# A nanobody against the helical face of a coiled-coil protein

The site on this coiled coil domain-containing protein from Sulfurospirillum posed a problem of mixed chemistry. Its helices displayed aromatic and aliphatic side chains among lysines, a glutamate and polar amides, so a binder had to cover greasy surface while leaving polar groups with water or a partner. All structures and binding outcomes here were computational estimates, and none was measured.

Target sequence: MSDKELYIQKIQSEINEWKAQIELFRAKASSATADAKISINNNIKAFEEKVEEGKAKLEELSKSTESTFDSMKKTFETKWEIIKTAIKDTTKKLNA

Starting nanobody: DVQLVESGGGLVNPGGSLRLSCAASGRTFSLRAVGWFRQAPGKEREFVVAIDGDGRTYDAVSLEGRFTISRDNAKNTVYLQINSLRPEDTAVYYCASVFFLQLYGAPDPRDYNYWGQGTLVTVSS

Backbone model:
């Protein structure tokens, strides 16, 4: 596999882990009181929005050519770290 | 709240095996992630292995699969099977619980909400 293909595969695997995490969040929501469920569902929605942002950024990177990949990857990684931080923060809120 | 009690520690010979238990209280045990950490004398608490509510397991890469975690939700218990024990595995082993594992970075003990008191494992040298 090319360096691009390996990198994209790695990022896709991270997104798939995020999707699996959402299912655990939904299980907590379904066992919660009505008031707690509202807060939990709002945090799930915020998490889902970051998943969609990550998917869109990966799609942009996947359209790179061999000559543009390195520069597009650098831009992608800056935005990816912001998304990962938001994912981490939302998981922390859901653990509270 | 969740209360955790470790058991099964003791003195073992190098190359031996040991199974630790983490007994939990609380109605949400099956939803929670449980992790094992260890602390050797003079060192910081180190991540060993964790299992989430879906049964997915996460191992410290440096331990090369010698540590196997499992859970029995009917007994509210998580087990840590330690194989091929080495003197450097000597430590107090702690179980800890959180609803959801963080997906990034090395597992941070500060993210876990509940902790057991620890059980000592000594591997003779």
């Amino acid at each position: 596999m090319s360096d691009k293909e390996l990198y994209i595969q790695k990022i896709q695997s991270e997104i798939n882990e995020w999707k699996a995490q959402i299912e655990l969040f939904r299980a907590k929501a379904s066992s919660a009181t009505a008031d707690a469920k509202i807060s939990i569902n709002n945090n799930i929605k915020a998490f889902e929005e970051k998943v969609e942002e990550g998917k869109a950024k990966l799609e942009e990177l996947s359209k790179s050519t061999e000559s543009t990949f390195d520069s597009m990857k650098k831009t992608f990684e800056t935005k990816w770290e912001i998304i990962k931080t938001a994912i981490k923060d939302t998981t922390k809120k859901l653990n509270a | 709240d969740v209360q955790l009690v470790e058991s099964g520690g003791g003195l073992v010979n190098p190359g031996g095996s040991l199974r630790l238990s983490c007994a939990a209280s609380g109605r949400t045990f099956s939803l929670r992630a449980v992790g094992w950490f260890r602390q050797a004398p003079g060192k910081e608490r180190e991540f060993v292995v964790a299992i989430d509510g879906d049964g997915r397991t996460y191992d410290a890469v440096s331990l090369e699969g010698r540590f196997t975690i499992s859970r029995d939700n009917a007994k509210n218990t998580v087990y840590l099977q330690i194989n091929s024990l080495r003197p450097e595995d000597t430590a107090v082993y702690y179980c800890a619980s959180v609803f959801f594992l963080q997906l990034y970075g090395a597992p941070d003990p500060r993210d876990y909400n509940y902790w057991g008191q620890g059980t000592l494992v000594t591997v003779s040298s």

Residues were numbered sequentially along each chain, without an antibody numbering scheme. Each mutant was compared with its parent, the best design up to that point.

## The aromatic side chains of CDR3 and their neighbours

The first mutant, combining F100I and L101E, scored far below the parent. In the nanobody's third binding loop, CDR3, Phe100 had rested against target Leu24, Phe25, Lys28, Leu94 and Asn95, while the backbone of Leu101 hydrogen-bonded to target Gln21. The mutant could not be placed reliably on the target, so its contacts were unknown. Losing a broad ring or adding a charge near hydrophobic surface could each have hurt.

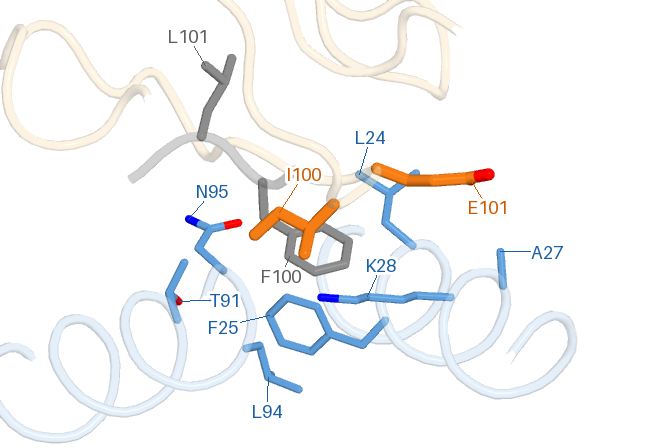
F100I and L101E overlaid on the parent's pose, with old side chains in gray, new ones in orange and target residues, including Leu24, Phe25 and Lys28, in blue. These views use one predicted model apiece and draw its polar contacts as dashes; the text counts only contacts that most of the models share.

F100Y was predicted to bind much more weakly than the parent. Tyrosine kept the ring and added only a hydroxyl, yet no dependable binding geometry emerged. The largely nonpolar patch around target Leu24, Phe25 and Leu94 may have offered that hydroxyl neither room nor a partner.

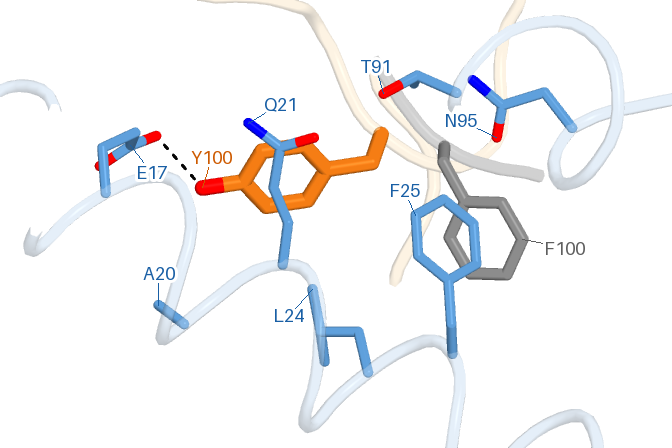
F100Y beside target Gln21, Leu24, Phe25 and Asn95.

Pairing Q102F with Y104A put the score far below the parent's. Binder Gln102 had lain against target Lys88 and Thr91 and hydrogen-bonded to the Lys88 backbone. Binder Tyr104 had touched target Trp18 and Lys84 and hydrogen-bonded to Trp18. Neither replacement side chain could make such bonds, but with the mutant's position uncertain, the blame could not be divided.

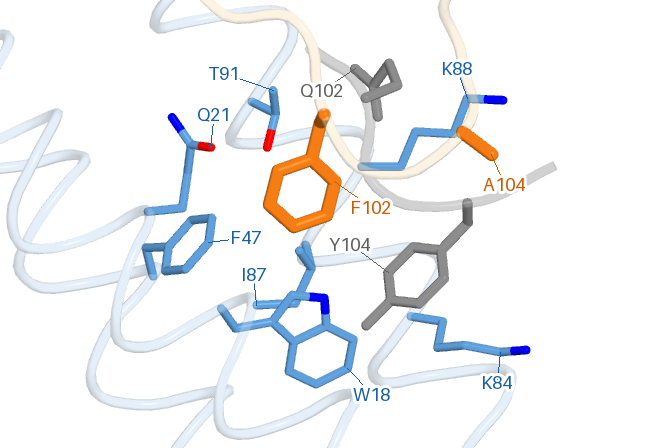
Q102F and Y104A among target Trp18, Lys84, Lys88 and Thr91.

The mutant carrying D54E and Y104F also scored far below the parent. Asp54, in the nanobody's CDR2, had leaned on target Leu24, and glutamate lengthened it without changing its charge. Phenylalanine at 104 lacked the hydroxyl available for bonding to target Trp18. Both mutations were chemically conservative, but together they left no trustworthy model of the complex.

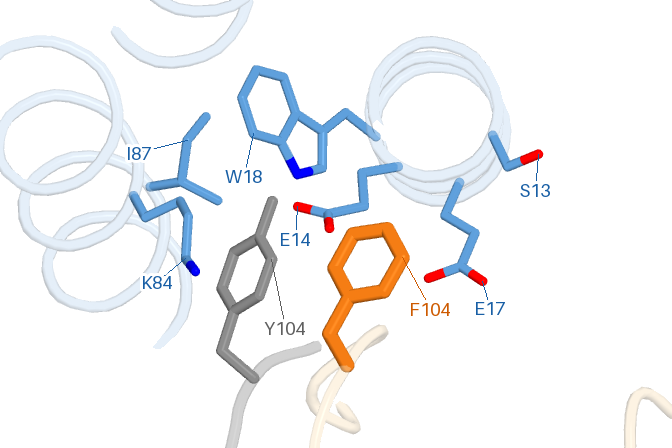
Y104F from the double mutant, overlaid on the parent's pose near target Glu17, Trp18 and Lys84.

For F99Q with L103Y, predicted binding was much weaker. Binder Phe99 had covered target Lys28, and binder Leu103 had fitted against target Trp18 and Gln21. Glutamine offered less nonpolar surface for the lysine's carbon chain, and tyrosine might have crowded the leucine's space. No reliable structure was available to distinguish these explanations.

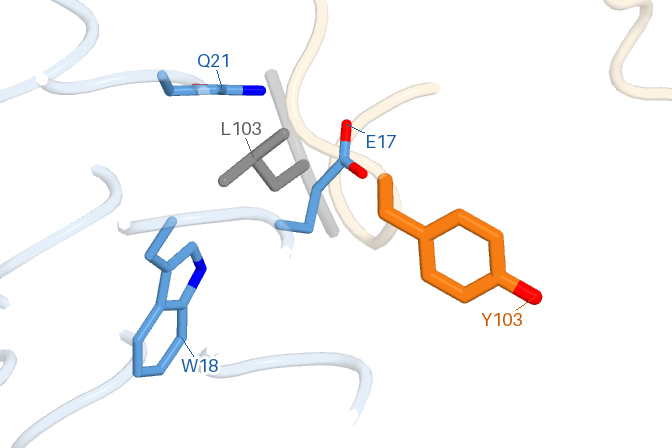
L103Y next to target Glu17, Trp18 and Gln21.

## The rim and centre of the interface

L31T scored far below the parent. Leu31, in the nanobody's CDR1, had only grazed target Ala27 and Ser31, and the mutant's placement was uncertain. Such light contact did not explain so large a loss.

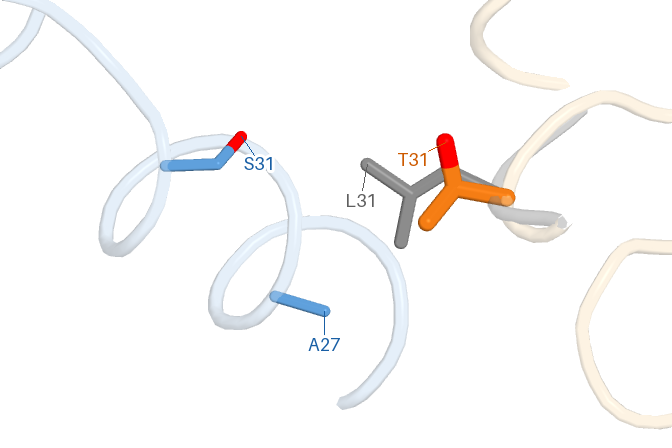
L31T overlaid on the parent's pose beside target Ala27 and Ser31.

F100L was predicted to bind more weakly, though the drop was smaller than with tyrosine. Its contacts could not be assigned with confidence. Leucine plausibly kept some of the hydrophobic character suited to target Leu24, Phe25 and Leu94, while lacking the reach and flat face of phenylalanine.

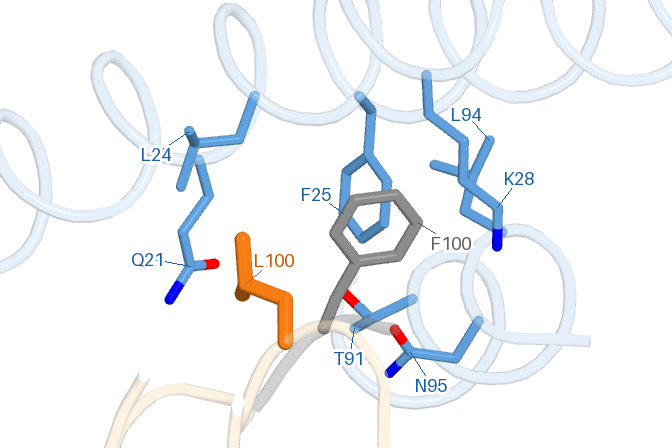
F100L amid target Leu24, Phe25, Lys28, Leu94 and Asn95.

On its own, Y104F scored far below the parent. Removing a single oxygen was enough to leave the complex without a dependable arrangement, which suggested that the hydrogen bond to target Trp18 mattered. This mutation could therefore have accounted for the earlier loss alongside D54E, whose own effect remained unknown.

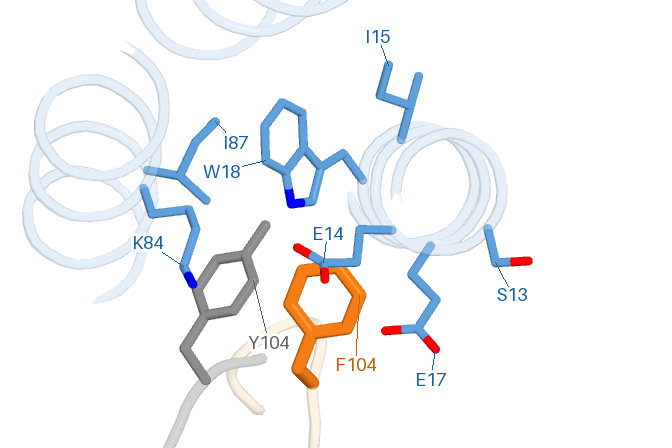
Y104F overlaid on the parent's pose near target Trp18, Lys84 and Ile87.

Much weaker binding was also predicted for Y104N. Asparagine could form hydrogen bonds, but it was probably too short to reach target Trp18 and cover Lys84 as tyrosine had. The mutant's geometry was too uncertain to check this.

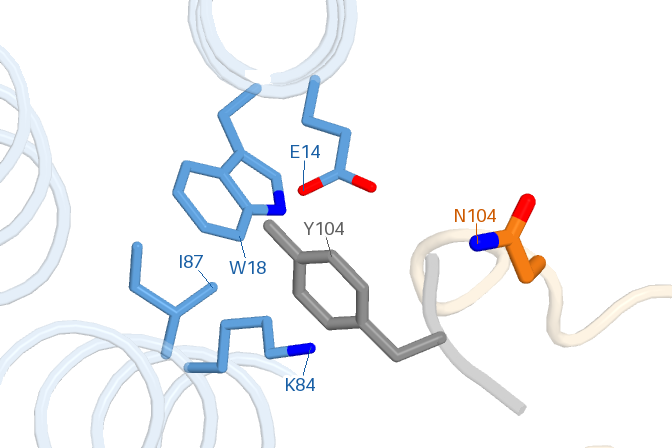
Y104N with target Glu14, Trp18, Lys84 and Ile87.

Together, L31I and Y104E scored far below the parent. The first moved a side-chain branch at the rim, near target Ala27, and the second replaced the ring beside target Trp18 with a carboxylate. Nearby target Lys84 might have seemed a natural partner for that charge, but no credible complex supported the pairing. The two mutations were not tested separately.

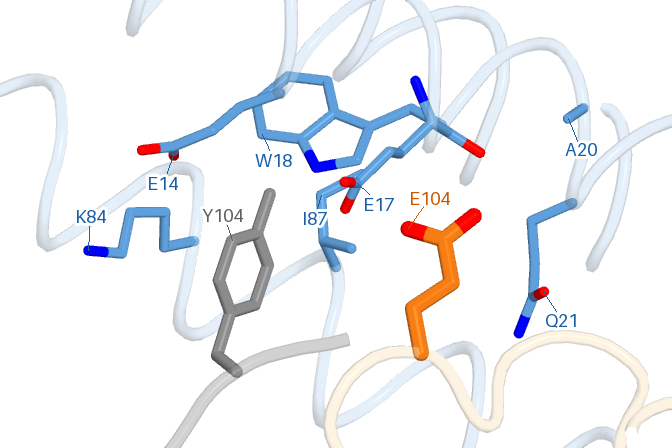
Y104E overlaid on the parent's pose near target Glu14, Glu17, Trp18 and Lys84.

The L101W mutant was expected to bind much more weakly. Binder Leu101 had bonded to target Gln21 through its backbone, which tryptophan could in principle also do, so that contact did not explain the result. The bulky indole may have disturbed the loop's fit, although its position could not be established.

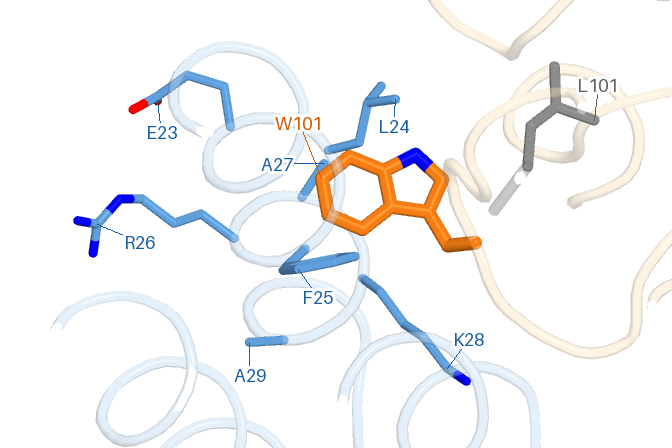
L101W overlaid on the parent's pose beside target Leu24, Phe25 and Lys28.

With G53M, the score again fell far below the parent's. Gly53 in CDR2 had just brushed target Leu24, and the mutant had no well-defined placement. Glycine fits tight spaces and permits unusual backbone angles, so methionine may have clashed or strained the loop.

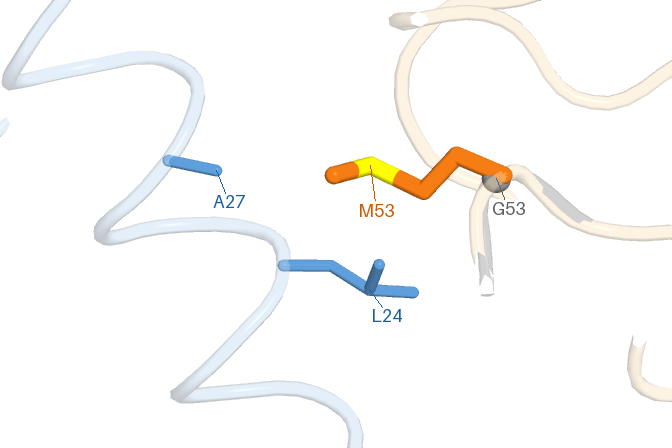
G53M overlaid on the parent's pose near target Leu24 and Ala27.

Y104L scored far below the parent, which was therefore still the starting nanobody. Leucine offered nonpolar surface to target Trp18 and Lys84, but yielded no convincing complex. Taken with the phenylalanine and asparagine mutants, this suggested that position 104 needed both the ring and the hydroxyl.

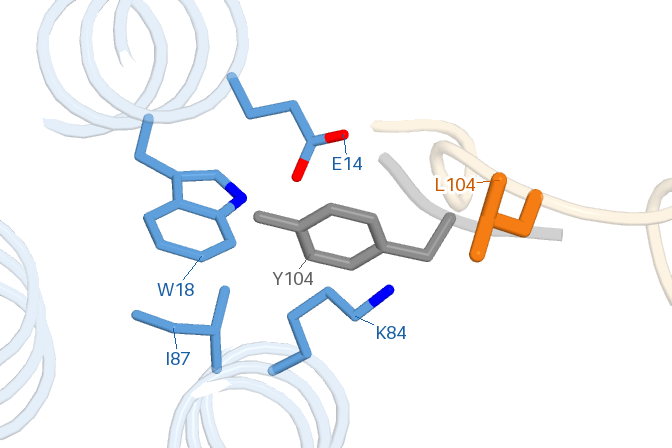
Y104L among target Glu14, Trp18, Lys84 and Ile87.

## Around target Glu17 and Lys88

The combination of D52K and Q102V scored above the parent and became the new parent. Binder Asp52 had rested on target Leu24, whereas Lys52 lightly touched target Glu17. Val102 kept contact with target Lys88 but gave up glutamine's hydrogen bond to that residue's backbone and its packing against Thr91.

The nanobody also shifted on the helices. Its Arg56 gained a salt bridge to target Glu17, and its Asp108 and Asp111 gained salt bridges to target Lys88. In exchange, binder Asp54 left target Leu24, and binder Phe99 lost its contact with target Lys28 and its backbone bond to Asn95. Reversing a charge near Glu17 might have encouraged this shift, but this mutant alone could not assign credit to either mutation.

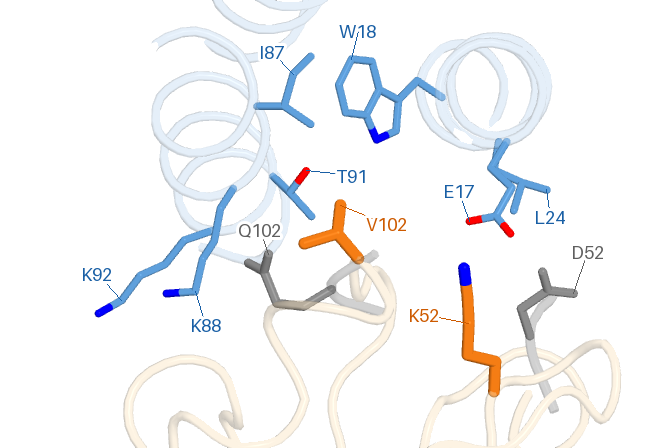
D52K and Q102V with target Glu17, Leu24, Lys88 and Thr91.

Made on this new parent, V102Q with D111E was predicted to bind much more weakly, and the pair was not kept. Binder Val102 and Asp111 had both engaged target Lys88, by packing and by a salt bridge respectively. Glutamate preserved the charge but extended it by one methylene, possibly spoiling the pairing. The mutant's own contacts could not be read reliably.

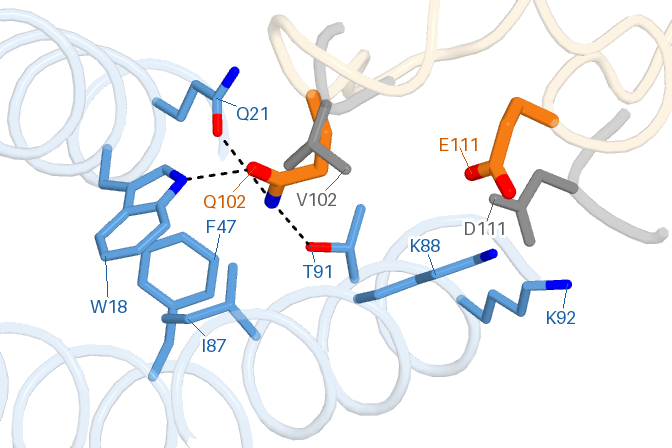
V102Q and D111E near target Trp18, Lys88, Thr91 and Lys92.

V102Q alone scored far above the parent and was carried forward. Where valine had rested on target Lys88, the restored glutamine hydrogen-bonded to target Trp18, Gln21 and Thr91 and lay against Ile87 and Thr91. Its amide, able both to donate and to accept hydrogen bonds, apparently satisfied polar groups that valine could not. The preceding mutant differed from this one only by D111E, which identified that mutation as the cause of its loss.

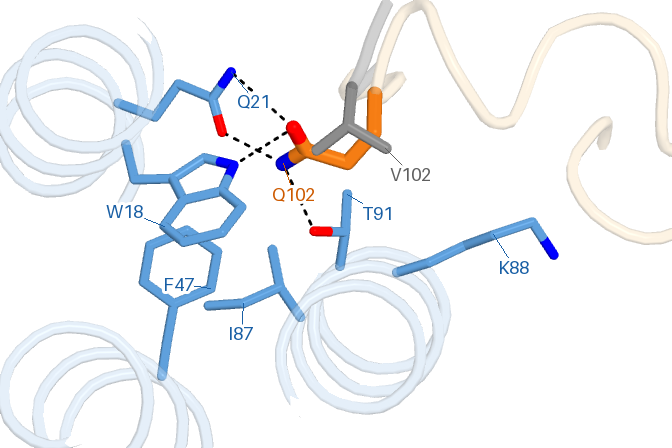
V102Q among target Trp18, Gln21, Ile87 and Thr91.

## The interface as a whole

The best design was this last mutant: DVQLVESGGGLVNPGGSLRLSCAASGRTFSLRAVGWFRQAPGKEREFVVAIKGDGRTYDAVSLEGRFTISRDNAKNTVYLQINSLRPEDTAVYYCASVFFLQLYGAPDPRDYNYWGQGTLVTVSS

It scored far above the starting nanobody, and its interface was modelled with confidence. Because position 102 had returned to glutamine, D52K was the only net mutation and could now be credited with the gain. Binder Lys52 formed a salt bridge with target Glu17, and several unmutated residues had new partners. Binder Tyr104, for example, now hydrogen-bonded to the backbone of target Lys84 and lay against Lys84 and Lys88.

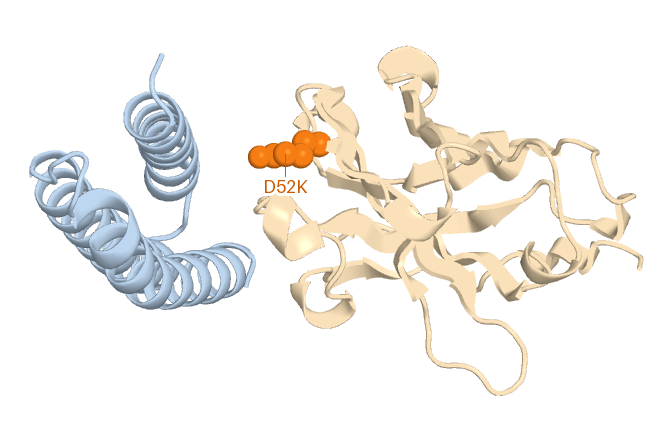
The final complex, with the target in pale blue, the nanobody in pale orange and the side chain changed by D52K as orange spheres.

Overall, the predictions favored a hydrophobic anchor supported by matched charges and hydrogen bonds. The anchor was binder Phe100, set against target Leu24, Phe25 and Leu94, with its backbone bonded to Asn95. The favored charges were binder Lys52 and Arg56 facing target Glu17, and binder Asp108 and Asp111 facing target Lys88. Glutamine was preferred at 102, where it reached target Trp18, Gln21 and Thr91, and tyrosine outscored every replacement tried at 104.

The predictions disfavored an acid at 52 or a longer acid at 111. In the starting nanobody, they also disfavored adding a hydroxyl at 100 or removing its ring, losing the hydroxyl at 104, adding bulk at 53 or 101, and placing threonine at 31. Even conservative mutations at this site could carry a large cost in predicted binding.